Student: Which surface does this 84-residue minibinder cover on the THUMP domain of Methanocaldococcus jannaschii tRNA (guanine(10)-N2)-dimethyltransferase?

The target is: EGHRIIFRYNLEEKSVDLVDKIVNDFINSFKDFVANIDYPDIDESKSYAVRVLKLHKDEFTKSIDSLRIEKEIGGIIKLKTNAKVNLTKPDILVRVVILENTFFISNVL

The starting binder is: SKRARGHYYMIKYGKGKPIIVTVEDENLTLSEVLFLIILVVIREKFKDGILSLKKIAESLEELVEEFGEEYRETAEEFLEELKQ

Structure prediction before any mutation:
């Protein structure tokens, strides 16, 4: 295959007061994206884990609940793929990267 | 060296929408692709005045710790390019 897919989500603003809404919007956007595609390298024969990496740590990114993101993104992938979660030695590590006003989720082809 | 391949991959912006990033070099791993895309975004935020060189250096250290020491040379070269 000749390409890779990265889910990128840009914020219009950063606000600690709005962090829960922002995270909800991010997760729902990913859920909508996944509903209409195959997740190509994760299937029921594979195991995976979701890991959040926060870059440029400030008050906004410190207020983000990494565990919540890991659980909810992981749940979306589980429902789509029926793959198994393995937090210690996954076949596939899905990275959620938070950089300033941009969120990324890797997508393996 | 990766400097001979000196291209950062194009990222199309979309508010609250997924963006597909096409990578022409089939030999790159997913980690390499993700790492390079993050560097492209860091450069954009630097040029827009959102990130300082000091904060970029801190972010690059976090990236190398997460992705592995084999990425350190690339991160150092990237930082030096920004200073020019």
């Amino acid at each position: 295959e000749g390409h890779r897919i990265i889910f990128r989500y840009n914020l219009e603003e950063k606000s600690v007061d709005l962090v829960d809404k922002i995270v909800n919007d991010f997760i729902n956007s990913f859920k909508d994206f996944v509903a209409n595609i195959d997740y190509p390298d994760i299937d029921e024969s594979k195991s995976y884990a979701v890991r959040v990496l926060k870059l440029h740590k400030d008050e906004f990114t410190k207020s983000i609940d990494s565990l919540r993101i890991e659980k909810e993104i992981g749940g979306i992938i589980k429902l789509k793929t029926n793959a198994k979660v393995n937090l210690t030695k996954p076949d596939i590590l899905v990275r959620v990267v938070i950089l300033e006003n941009t969120f990324f989720i890797s997508n393996v082809l | 060296s990766k400097r001979a391949r000196g291209h950062y991959y194009m990222i199309k912006y979309g508010k609250g929408k997924p963006i597909i990033v096409t990578v022409e070099d089939e030999n790159l791993t997913l980690s390499e692709v993700l790492f390079l895309i993050i560097l492209v975004v860091i450069r954009e935020k630097f040029k827009d005045g959102i990130l300082s060189l000091k904060k970029i250096a801190e972010s690059l250290e976090e990236l190398v710790e997460e992705f592995g020491e084999e990425y350190r040379e690339t991160a150092e070269e990237f930082l030096e390019e920004l200073k020019q």

Tutor: Its helices cover a sheet where the target's hydrophobic L53, L55, V97, L99 and F104 lie beside positively charged R51 and R95. The structures, and the binding verdicts drawn from them, are computed, not measured. Each mutant alters the incumbent, the best binder so far, and contact partners are always target residues.

Student: Binder S59 touches L55 and hydrogen-bonds to the H56 backbone. Does S to M at position 59 weaken binding?

Tutor: No, predicted binding looks unaffected, and serine stays. Methionine lies against L55 and L99, perhaps offsetting the lost hydrogen bond.

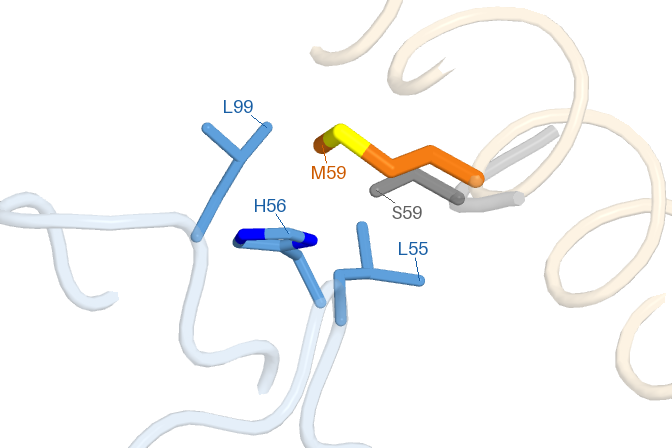
S to M at position 59, with the old side chain gray, the new orange, and target L55, H56 and L99 blue. Dashes in these pictures mark polar contacts in a single prediction; the description keeps to bonds found in a majority of the models.

Student: Binder L28 makes a backbone hydrogen bond to R4. Which binds more strongly, the incumbent or L to Q at position 28 with S to E at position 59?

Tutor: The incumbent, by prediction. The mutant cannot be placed reliably, so neither replacement can be singled out.

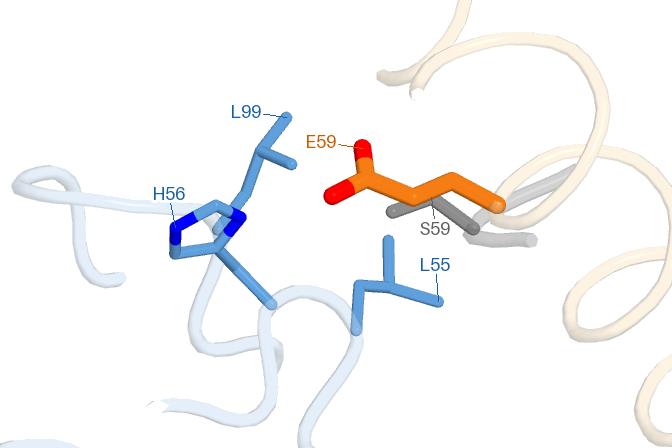
S to E at position 59, near target L55, H56 and L99.

Student: Binder P18 touches F7 and F33, while E66 touches L53 and salt-bridges R51 and R95. Is P to S at position 18 with E to I at position 66 better?

Tutor: No, it is predicted far worse, with no dependable pose. Losing proline's ring or the salt bridges could be responsible.

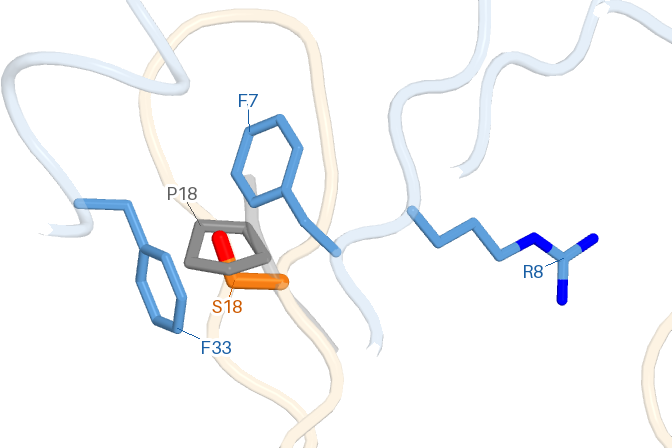
P to S at position 18, near target F7, R8 and F33.

Student: Binder I11 lacks a steady partner, and G14 grazes R8 and N10. Does I to Y at position 11 with G to L at position 14 retain less affinity?

Tutor: No, predicted affinity is about the same, so neither is kept. Tyrosine finds no lasting contact, and leucine reaches K21 and I22 without evident benefit.

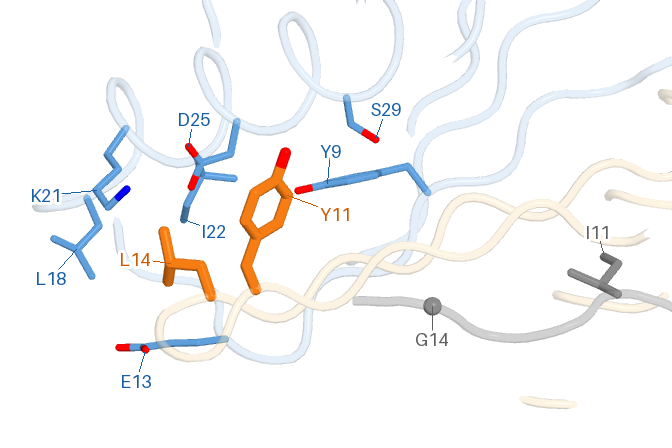
G to L at position 14 and I to Y at position 11, with target K21 and I22.

Student: Binder K45 touches L99 and E100 and hydrogen-bonds to N101. With K to M at position 45, does binding drop?

Tutor: Yes, predicted binding drops, and the pose is uncertain. Methionine is long too, but lysine's charged tip probably suits this polar loop better.

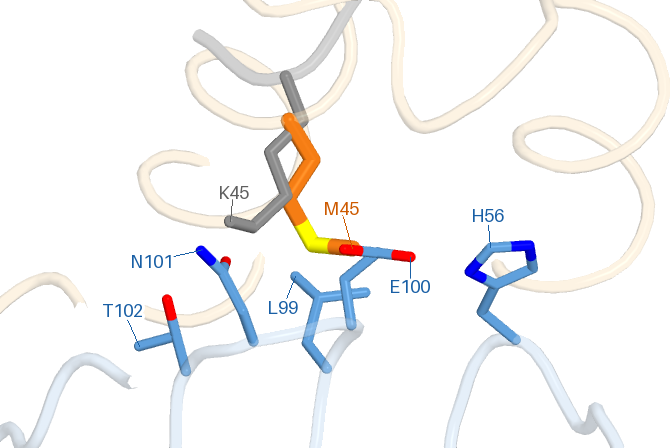
K to M at position 45, laid onto the incumbent's pose near target L99, E100 and N101.

Student: Binder S31 hydrogen-bonds to R95. Any benefit from S to D at position 31?

Tutor: Yes, a predicted benefit, making this the incumbent. Aspartate rests against R95 and forms a salt bridge, so complementary charge is the likely gain.

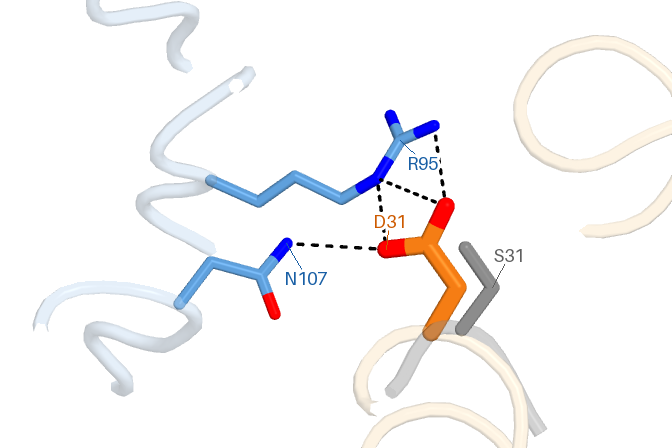
S to D at position 31, near target R95 and N107.

Student: Does D to M at position 31, replacing that partner of R95, weaken binding?

Tutor: Yes, predicted binding falls sharply. Methionine only brushes R95, presumably because it offers neither aspartate's charge nor serine's hydroxyl.

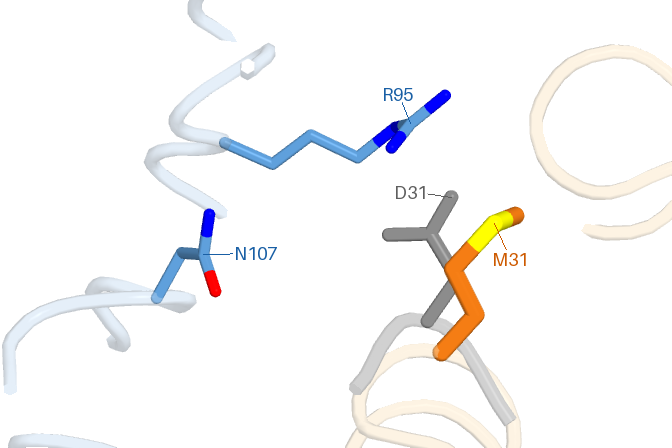
D to M at position 31, near target R95 and N107.

Student: Binder F67 also leans on R95. How does F to Q at position 67 rank against the incumbent?

Tutor: The incumbent is predicted to bind more strongly. Glutamine hardly reaches R95, and binder D31 loses its packing there. The flat ring may help hold the arginine in place.

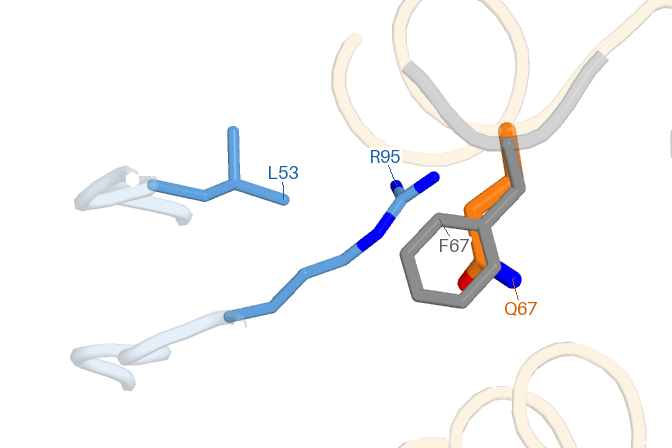
F to Q at position 67, near target L53 and R95.

Student: Binder I38 sits against V97 and F104. Is I to M at position 38 better?

Tutor: No, it is predicted worse. Methionine keeps both partners, but binder I37 loses F104 and D31 its packing against R95. Branched, less flexible isoleucine may seat the helix better.

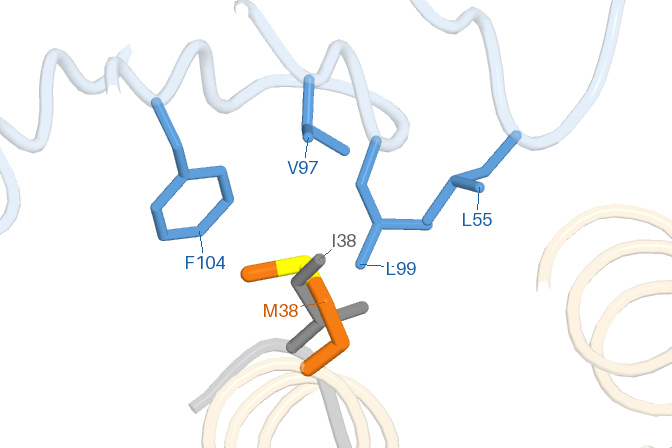
I to M at position 38, near target V97 and F104.

Student: Binder L34 touches I6, R95, F104 and S106. Does L to F at position 34 retain less affinity?

Tutor: No, computed affinity is comparable, and leucine stays. Phenylalanine adds V97 and I105, so touching more residues need not improve a design.

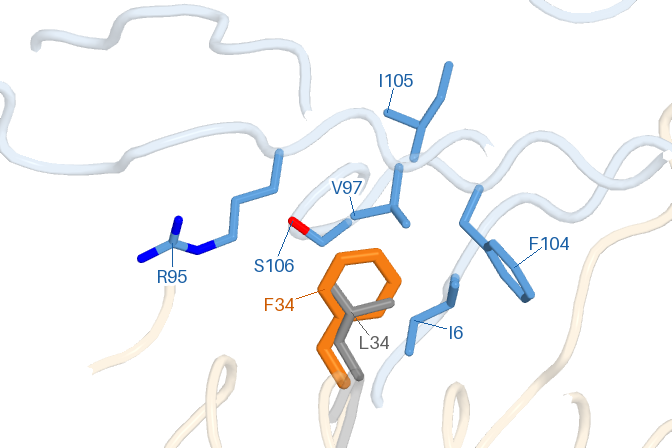
L to F at position 34, near target R95, V97, F104 and I105.

Student: Binder I20 has no steady contact now, and E66 still pairs with R51 and R95. With I to N at position 20 and E to I at position 66, does binding drop?

Tutor: Yes, it is predicted to drop. Asparagine finds no partner, and isoleucine keeps only L53, which suggests the lost arginine contacts matter.

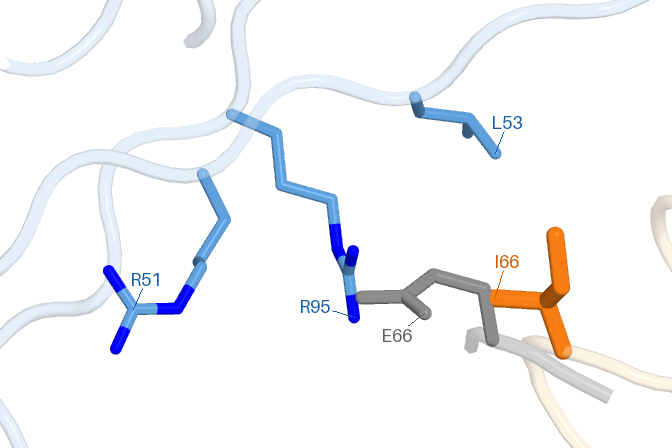
E to I at position 66, near target R51, L53 and R95.

Student: Binder D31 salt-bridges R95. Any benefit from D to R at position 31?

Tutor: None. It is a large predicted liability, and no trustworthy pose emerges. The two arginines probably repel each other.

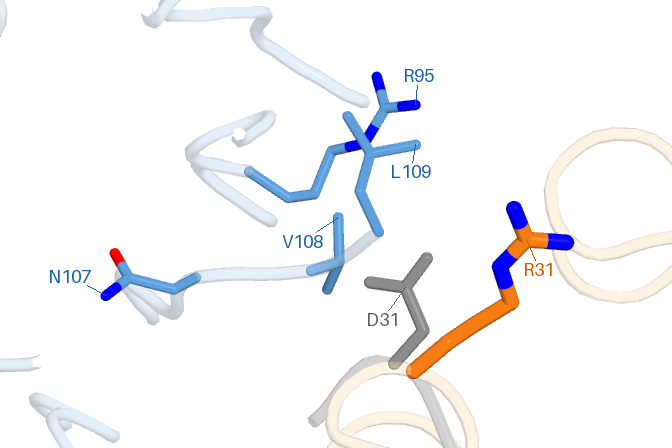
D to R at position 31, near target R95 and N107.

Student: Binder E66 contacts R51, L53 and R95. Does E to I at position 66 alone weaken binding?

Tutor: Yes, in the prediction it does. Isoleucine again keeps only L53, and binder D31 stops packing against R95. A short, nonpolar side chain seems unable to engage the arginines.

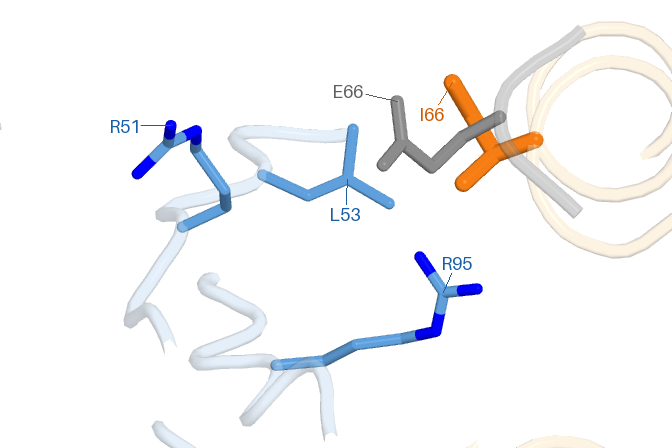
E to I at position 66, beside target R51, L53 and R95.

Student: Binder K12 has no steady partner. How does K to F at position 12, with E to Y at position 66 beside those arginines, rank against the incumbent?

Tutor: The mutant is predicted stronger and becomes the incumbent. The pose shifts, and phenylalanine nestles among I22, D25, F26 and F103. Binder F12 and Y8 form backbone hydrogen bonds with F103 and N107, as when strands pair, while contacts with R4 and R8 are lost.

Tyrosine covers L53, R95 and V97 and hydrogen-bonds to the R51 backbone. Both rings plausibly bury hydrophobic surface, but neither can take sole credit.

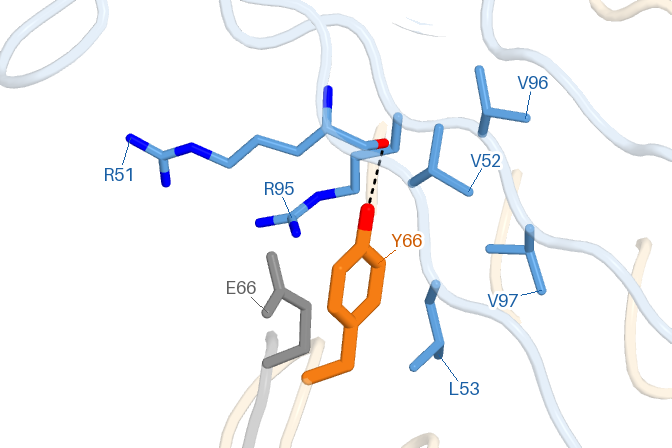
E to Y at position 66, near target R51, L53, R95 and V97.

Student: Binder P18 now touches S29. Is P to Y at position 18 better?

Tutor: No, it is predicted worse. Tyrosine adds F33, but the pose moves, binder F12 loses I22, and G14 loses its backbone hydrogen bond with N101. Proline's rigidity may support this loop.

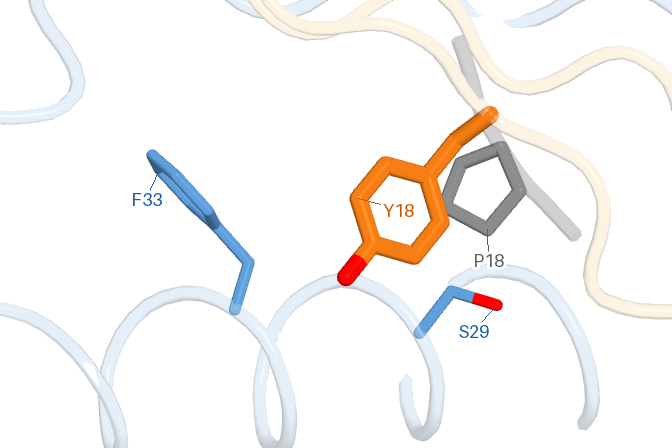
P to Y at position 18, near target S29 and F33.

Student: Binder M10 touches F26, S29 and F30 and pairs backbones with I105, as F12 does with F103. Does M to V at position 10 with F to K at position 12 retain less affinity?

Tutor: Yes, far less by prediction. The pose changes, leaving valine against I6 and R8, and lysine near the like charge of R8. Together the replacements probably remove the strand's hydrophobic anchoring.

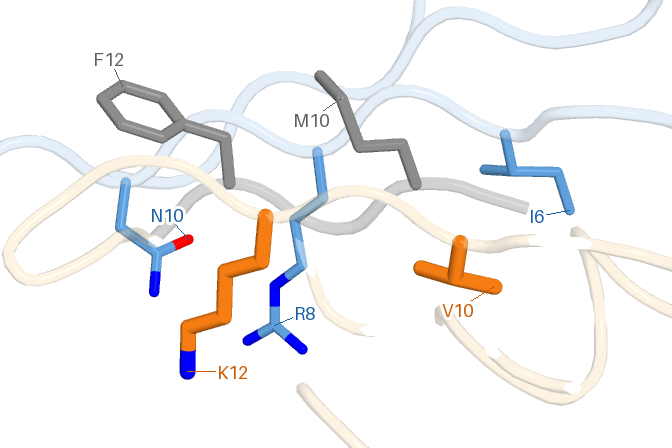
M to V at position 10 and F to K at position 12, near target I6, R8 and N10.

Student: Binder G14 pairs backbones with N101, and S59 hydrogen-bonds to H56. With G to M at position 14 and S to T at position 59, does binding drop?

Tutor: Yes, predicted binding drops steeply. Threonine keeps the H56 bond, but the pose shifts and methionine merely grazes N10. The loop may need glycine's flexibility in the incumbent's pose, though leucine is tolerated in the earlier arrangement. The two effects are not separated.

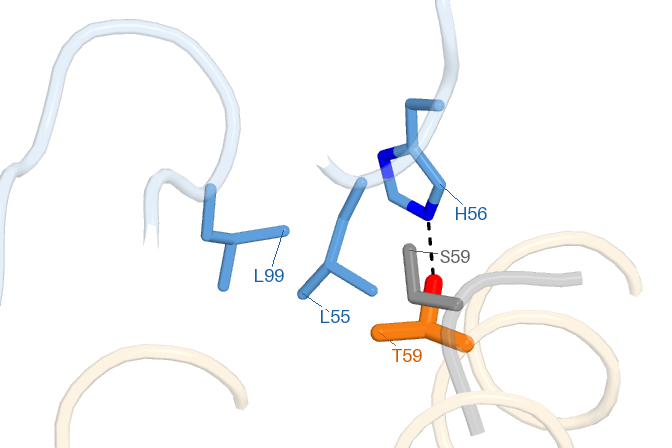
S to T at position 59, near target L55, H56 and L99.

Student: Binder E62 touches L55 and hydrogen-bonds to the H56 backbone. Any benefit from E to I at position 62?

Tutor: Yes, a predicted benefit, and it is kept. Isoleucine meets L53 and L55, likely suiting those leucines better than a charged group does. Binder K55 also gains a salt bridge with D58, and Y66 moves its hydrogen bond to R95.

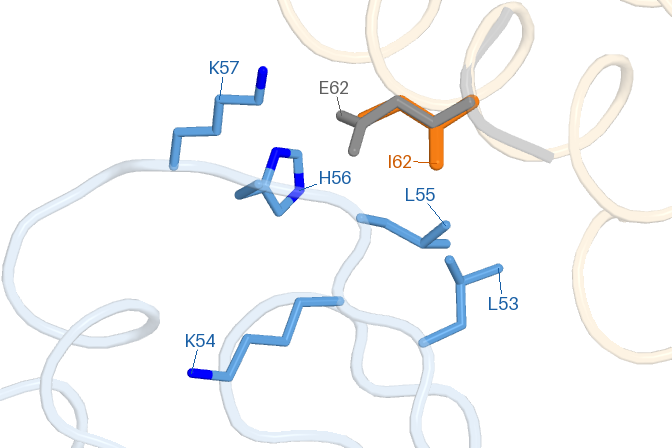
E to I at position 62, near target L53, L55 and H56.

Student: Which design ranks best overall?

Tutor: This incumbent, predicted to bind far better than the start, through a confidently modelled interface. It carries F12, D31, I62 and Y66: SKRARGHYYMIFYGKGKPIIVTVEDENLTLDEVLFLIILVVIREKFKDGILSLKKIAESLEILVEYFGEEYRETAEEFLEELKQ

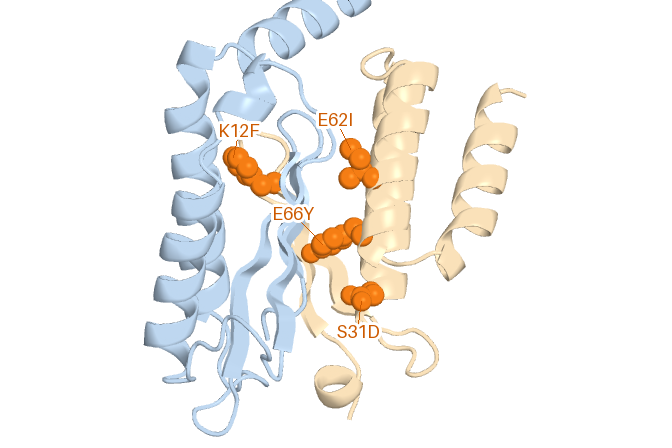
The final complex, with the target pale blue, the binder pale orange, and side chains that differ from the start as orange spheres.

Student: What does this target want from a binder?

Tutor: The predictions favor a strand paired along target F103 to I105, with large hydrophobic side chains at binder positions 10 and 12, followed by a loop that keeps G14 and P18. Around target R95, they favor an acid at binder position 31, phenylalanine at 67 and, at 66, a side chain that reaches the arginines with a polar tip. Branched hydrophobic residues at 38 and 62 suit the sheet's nonpolar face, and lysine at 45 suits the adjoining loop.

They disfavor methionine or positive charge at 31, isoleucine at 66, and added bulk that gains one contact while disturbing the backbone pairing.